Biochemist: What is the starting design, and how does it sit?

Structural biologist: It is a nanobody against a bacterial phosphodiester glycosidase domain-containing protein. Its CDR1 lies against the target's Tyr42, Cys44 and Tyr48, while CDR3 covers a hydrophobic patch around target Tyr112, Phe123 and Phe132. Every structure and binding effect here comes from computational prediction, not measurement.

Biochemist: I'll number each chain sequentially, without an antibody scheme.

Target: MNSTKVIVDTASESDCGNDCPVLTLADYVSRNGAWAGINGSYFCPASYPSCAGKTNSFDTLVMNKNKRYFNSDNNVYSTVPAAIFSAGSARFVGQSLEWGRDTGPDSVIANYPLLVAGGNINFTEAPNEPKFGGKAARTFIAAKGNMVYIGIVQGASMGESAKVLKALGMDGALNLDQGGSTALWHGGYKAGPGRNIPNAILFVNR

Starting nanobody: EVQLVESGGGVVQPGGSLRLSCVASRIFGHHGVFAWYRQTPGNQRDWLATIEGDGSTEYADSVKGRFTVSRDNAKNTVYLQMNSLRPEDTALYYCRDVFLQYWGQGTLVTVSS

The first round makes Arg26Lys, Val33Ile and Phe99Trp in the binder. Arg26 grazes target Val76, Thr79 and Val80, Val33 rests on Phe132, and Phe99 on Tyr112, Pro113, Phe123, Phe132 and Met158. Does the hold change?

Structural biologist: Yes, it is predicted to hold far better, making this the running best. Trp99 and Ile33 keep the same partners, Lys26 brushes target Asn74, and binder Tyr37 gains a hydrogen bond to Glu129. Larger hydrophobic side chains probably fill the patch better, though no mutation is tested alone.

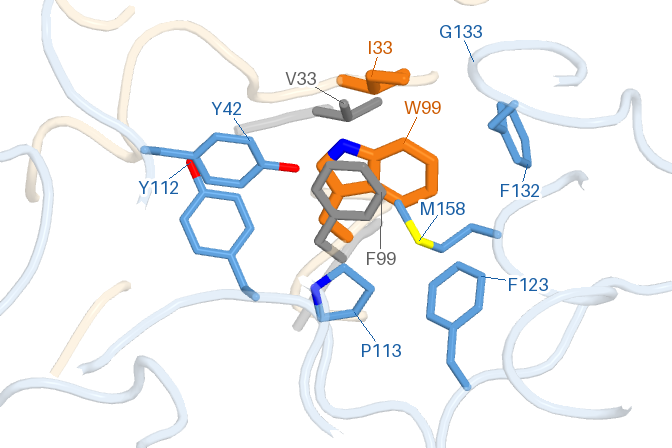
Phe99Trp and Val33Ile near target Tyr112, Phe123 and Phe132, with old side chains gray, new ones orange and target residues blue. Here and below, any dashes link polar atoms that lie close in one sampled model; the text follows the consensus of the predictions, so the two can differ.

Biochemist: Next come Gly29Ile, His30Phe and Ala35Thr. His30 lies on target Cys44 and Tyr48, Gly29 skims Asp59 and Tyr112, and Ala35 skims Phe132. True or false: binding weakens.

Structural biologist: True, predicted binding is much weaker. Phe30 adds target Cys51, but Ile29 finds no steady partner and Thr35 only grazes Glu129. Hydrogen bonds to Tyr112 and Glu129 disappear elsewhere, perhaps outweighing the added packing.

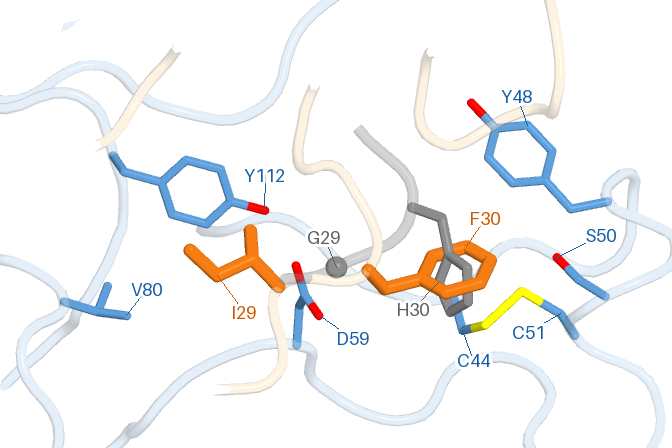
His30Phe and Gly29Ile near target Cys44, Tyr48 and Cys51.

Biochemist: Consider His31Leu, Glu58Val and Leu100Phe, where the old residues touch target Tyr42, Pro130 and Tyr112, respectively. Is that deleterious?

Structural biologist: Yes, severely, by prediction. No reliable pose emerges, so contacts cannot explain the result.

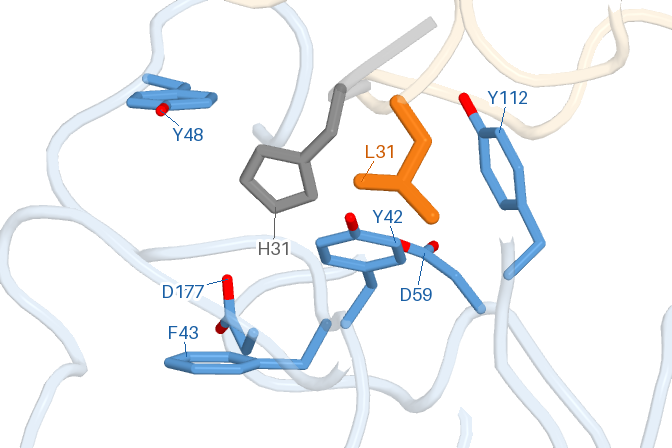
His31Leu with target Tyr42, Phe43 and Tyr48.

Biochemist: Take Lys26Arg, Phe28Leu and His30Pro. Lys26 brushes target Asn74, Phe28's backbone bonds to Tyr112, and His30 lies on Cys44 and Tyr48. Briefly, what is the expected effect?

Structural biologist: It is expected to enhance binding, and becomes the running best. Pro30 keeps both partners, Arg26 grazes target Tyr112, and Leu28 has no steady contact. Binder Gln3 and Gln44 gain hydrogen bonds to target Thr79 and Asn128. Proline may stiffen the loop helpfully.

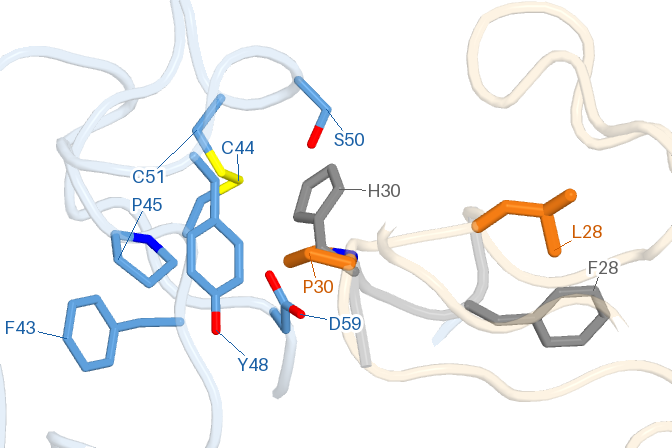
His30Pro and Phe28Leu near target Cys44 and Tyr48.

Biochemist: Ile27 now touches target Asn74, Gly29 skims Asp59, and Leu100 covers Val80, Pro81 and Tyr112. What would you anticipate from Ile27Leu, Gly29Asn and Leu100Val?

Structural biologist: A steep predicted decline. The pose shifts, Leu27 moves to target Asn75, and Asn29 and Val100 make only glancing contacts around Val80. Valine may be too short to replace leucine there.

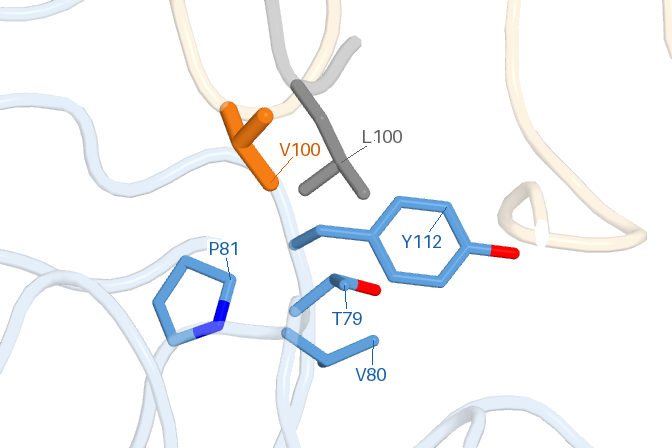
Leu100Val beside target Val80, Pro81 and Tyr112.

Biochemist: His31 packs against target Tyr42 and bonds to Phe43's backbone, Arg96 forms a salt bridge with Glu129, and Tyr102 bonds to Thr79 and Gln95. After His31Met, Arg96Gly and Tyr102Arg, how does the binder compare with the running best?

Structural biologist: It is modelled to bind far worse, in a shifted pose. Met31 lies on target Tyr48 and Tyr112, Gly96 loses the bridge, and Arg102 hardly reaches its neighbours. Losing polar anchors at all three positions is the likely cost.

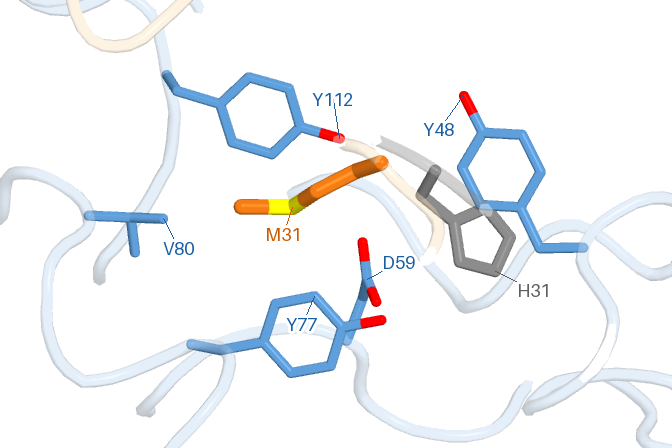
His31Met near target Tyr48 and Tyr112, with the old binder laid onto the new pose.

Biochemist: Suppose we swap in Arg26Trp, Glu58Arg and Trp99Tyr. Arg26 grazes target Tyr112, Glu58 grazes Pro130, and Trp99 fills the hydrophobic patch. Does it hold differently?

Structural biologist: Yes, it loses hold in the prediction. Arg58 settles on target Pro130, but Trp26 has no steady partner and Tyr99 misses Phe132. A single ring with a polar hydroxyl may suit the patch less well.

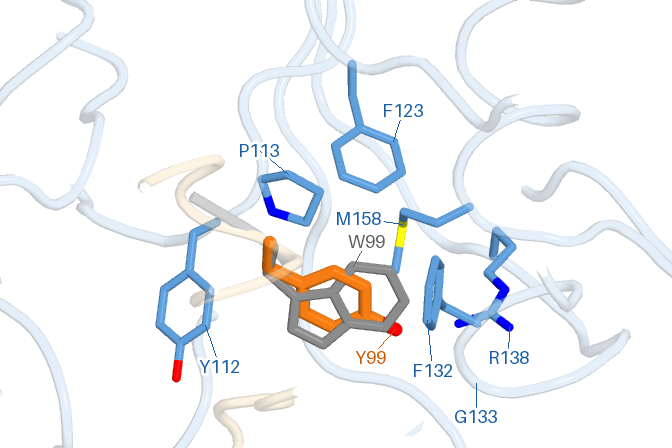
Trp99Tyr among target Tyr112, Phe123 and Phe132.

Biochemist: Now Arg26Lys, Ile27Phe and Arg96His, replacing light contact with target Tyr112, packing on Asn74 and the Glu129 bridge. True or false: it binds less tightly.

Structural biologist: True, by a wide computed margin. The pose shifts, with Lys26 on target Val76, Phe27 just brushing it, and His96 grazing Ala126. Histidine, shorter and mostly uncharged, probably cannot replace arginine opposite Glu129.

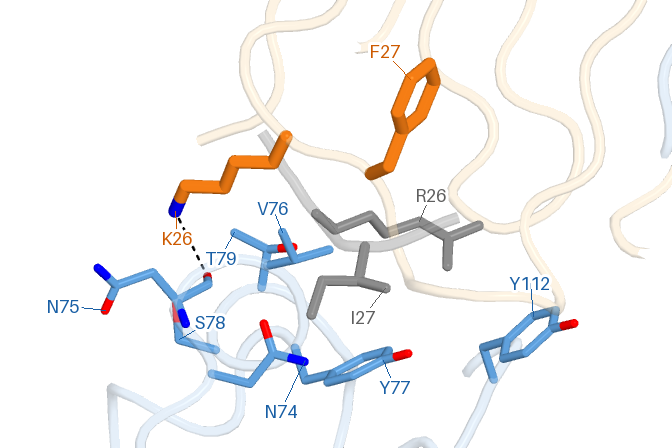
Arg26Lys and Ile27Phe near target Asn74, Val76 and Tyr112.

Biochemist: Gly29 skims target Asp59, Pro30 lies on Cys44 and Tyr48, and Phe34 has no steady contact. Are Gly29Leu, Pro30His and Phe34Tyr deleterious?

Structural biologist: No, they are predicted to be advantageous, and this becomes the running best. Leu29 reaches target Val80 and Tyr112. His30 nestles against Cys44, Ser50, Cys51 and Asp59, hydrogen-bonding to Ser50, while Tyr34 stays off the interface. Leucine's new hydrophobic contact and histidine's polar ring plausibly both help.

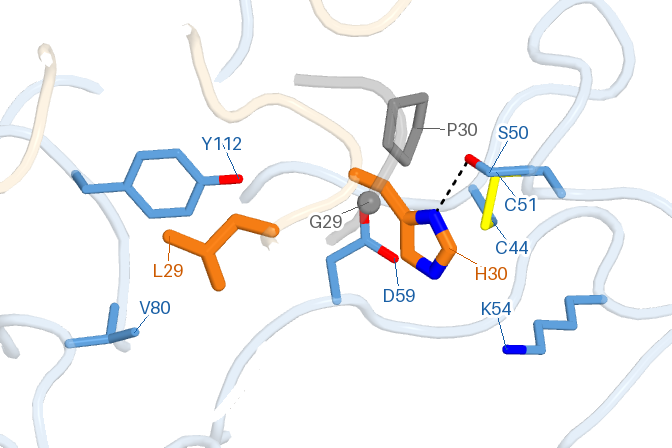
Pro30His and Gly29Leu near target Ser50, Asp59, Val80 and Tyr112.

Biochemist: Gly32 skims target Tyr112 and Ile33 rests on Phe132. Gln101 lies on Phe123 and bonds to the backbone of Asn122 and Thr124. What is expected from Gly32Ile, Ile33Leu and Gln101Phe?

Structural biologist: Greatly diminished binding is expected. The pose is too uncertain to read, although phenylalanine's side chain cannot make glutamine's hydrogen bonds.

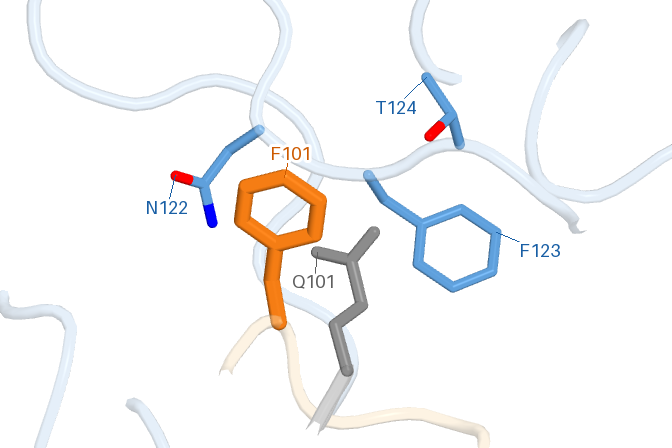
Gln101Phe with target Asn122, Phe123 and Thr124.

Biochemist: Arg26 now bonds to target Ser78 and lies on Thr79, Asp54 touches Tyr48, and Trp99 fills its patch. What do you anticipate for Arg26Trp, Asp54Thr and Trp99Ile?

Structural biologist: A large predicted decline. Thr54 keeps target Tyr48, but Trp26 loses contact and Ile99 misses Phe123 and Met158. Isoleucine seems too small to span the patch.

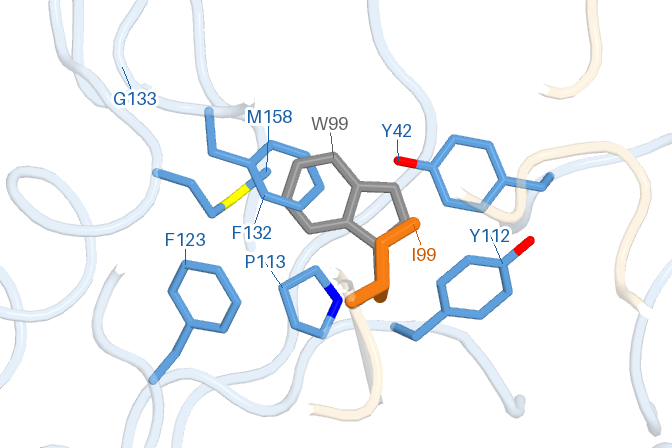
Trp99Ile among target Tyr112, Phe123, Phe132 and Met158.

Biochemist: His30 bonds to target Ser50, Leu100 touches Tyr112, and Gln101 grips the backbone of Asn122 and Thr124. Following His30Leu, Leu100Met and Gln101Tyr, how does binding compare?

Structural biologist: It is computed to be far worse, with a different pose. Leu30 and Met100 have no steady partners, and Tyr101 merely rests on target Asn122. The lost hydrogen bonds may have helped orient both loops.

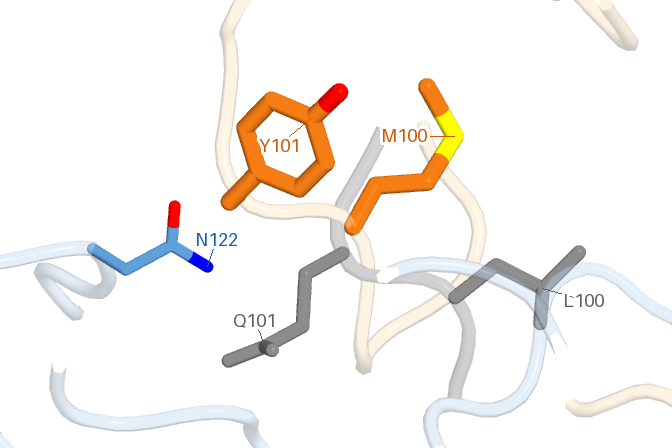
Gln101Tyr and Leu100Met, with target Asn122 drawn and the old binder laid onto the new pose.

Biochemist: Thr50 touches target Phe132, Trp99 fills the patch, and Tyr102 brushes Thr79 and Gln95. Do Thr50Ile, Trp99Ile and Tyr102Arg change the hold?

Structural biologist: Yes, the predicted hold is much poorer. The binder docks differently, with Ile99 on target Val80, Pro81 and Tyr112, Ile50 grazing Glu129, and Arg102 free. This again suggests tryptophan anchors the pose.

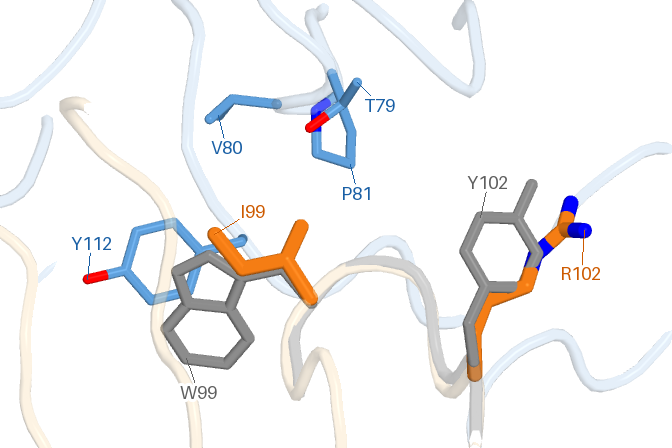
Trp99Ile and Tyr102Arg near target Val80, Pro81 and Tyr112, with the old binder laid onto the new pose.

Biochemist: Arg96 pairs with target Glu129, Leu100 touches Tyr112, and Tyr102 brushes Thr79 and Gln95. True or false: Arg96Val, Leu100Tyr and Tyr102Leu weaken binding.

Structural biologist: True, and greatly, in the model. The pose shifts, Tyr100 lies on target Val80, and Val96 and Leu102 lack steady contacts. Binder Glu52 gains a salt bridge to Lys131, which apparently cannot offset the losses.

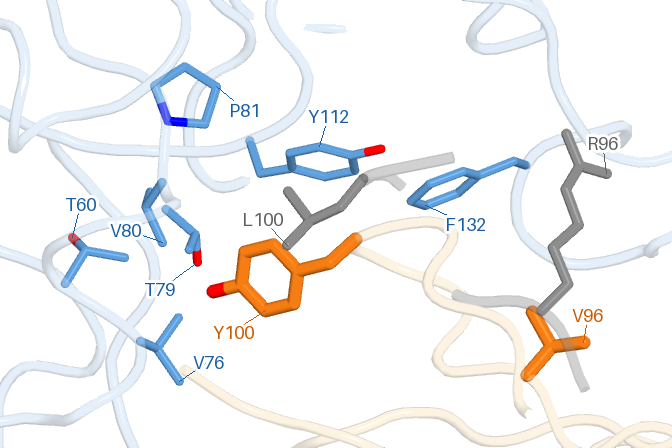
Leu100Tyr and Arg96Val with target Val80, Tyr112 and Phe132.

Biochemist: Leu29 covers target Val80 and Tyr112, Ile33 rests on Phe132, and Trp99 spans the patch. Are Leu29Pro, Ile33Val and Trp99Leu deleterious?

Structural biologist: Yes, they are predicted to be. Val33 keeps target Phe132, but Pro29 loses Val80, and Leu99 loses Pro113 and Met158. CDR1 gains backbone hydrogen bonds, yet the thinner hydrophobic packing probably matters more.

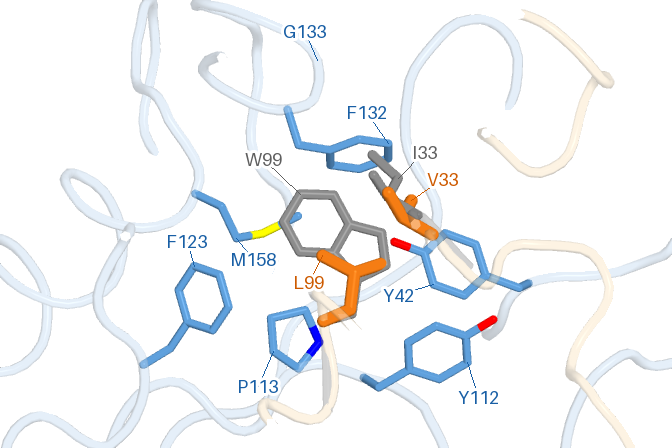
Trp99Leu and Ile33Val near target Pro113, Phe132 and Met158.

Biochemist: Gly32 and Gly53 skim target Tyr112 and Tyr48, and Gln101 bonds to the Asn122 and Thr124 backbone. What is the expected effect of Gly32Pro, Gly53Val and Gln101Pro?

Structural biologist: They are expected to diminish binding sharply. The pose shifts, Pro32 and Val53 have no steady partners, and Pro101 only grazes target Asn122. Proline cannot donate hydrogen bonds, and the glycines may allow backbone shapes their replacements resist.

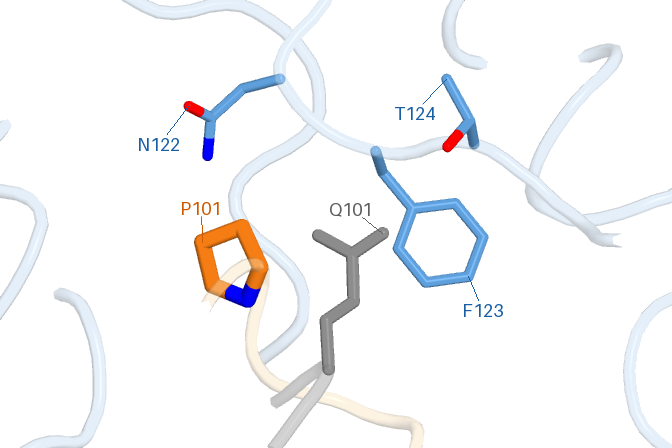
Gln101Pro beside target Asn122, Phe123 and Thr124.

Biochemist: Arg26 bonds to target Ser78, Asp54 touches Tyr48, and Leu100 touches Tyr112. What would you anticipate from Arg26Gly, Asp54Glu and Leu100Phe?

Structural biologist: A large decline is predicted. Phe100 adds target Val80 and Pro81, but Gly26 and Glu54 lose their contacts, and binder Gln44 no longer bonds to Asn128. Those peripheral losses may outweigh the extra packing.

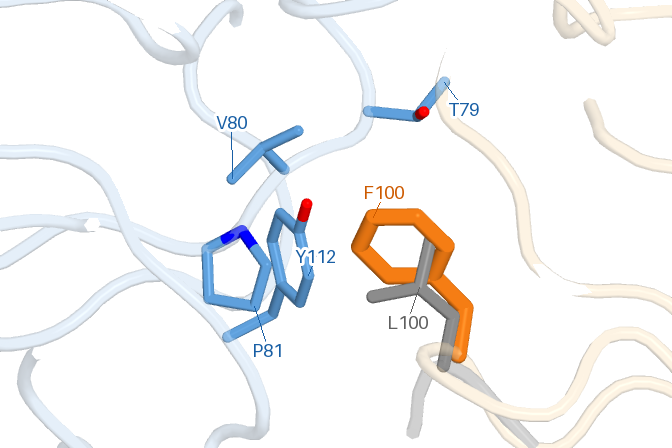
Leu100Phe beside target Val80, Pro81 and Tyr112.

Biochemist: Which design is best overall?

Structural biologist: The one from round nine, predicted to bind far better than the start, with a confidently modelled interface. It carries Phe28Leu, Gly29Leu, Val33Ile, Phe34Tyr and Phe99Trp, while positions 26 and 30 have returned to arginine and histidine.

Final nanobody: EVQLVESGGGVVQPGGSLRLSCVASRILLHHGIYAWYRQTPGNQRDWLATIEGDGSTEYADSVKGRFTVSRDNAKNTVYLQMNSLRPEDTALYYCRDVWLQYWGQGTLVTVSS

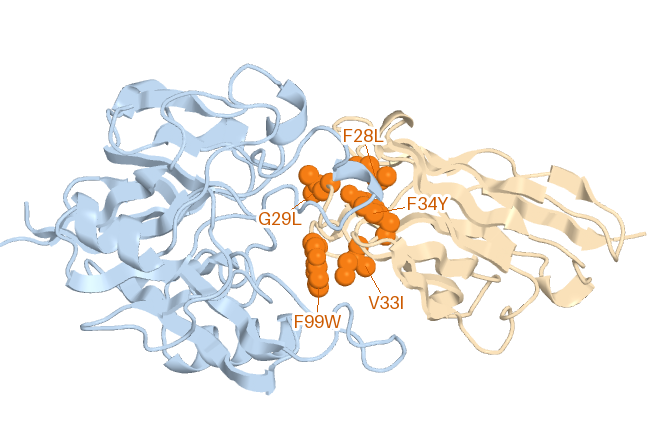
The final complex, with the target pale blue, the binder pale orange and side chains differing from the start as orange spheres.

Biochemist: So what does this target want from a binder?

Structural biologist: The mutations come in groups, so each position's role is inferred. The predictions favor a hydrophobic centre: tryptophan at binder position 99 across target Tyr112, Pro113, Phe123, Phe132 and Met158, isoleucine at 33 on Phe132, and leucines at 29 and 100 against Tyr112.

Around that, they favor polar anchors. Binder Arg96 pairs with target Glu129, Gln101 bonds to the Asn122 and Thr124 backbone, His31 bonds to Phe43's backbone and Asp59, and Arg26 reaches Ser78. His30 bonds to target Ser50, although proline there also appears in an improved design.

They argue against shrinking position 99, replacing Leu100 or Gly32, and giving up the charge at 96 or the hydrogen bonds at 31 and 101. Extra hydrophobic bulk at the expense of those anchors is consistently predicted to weaken binding.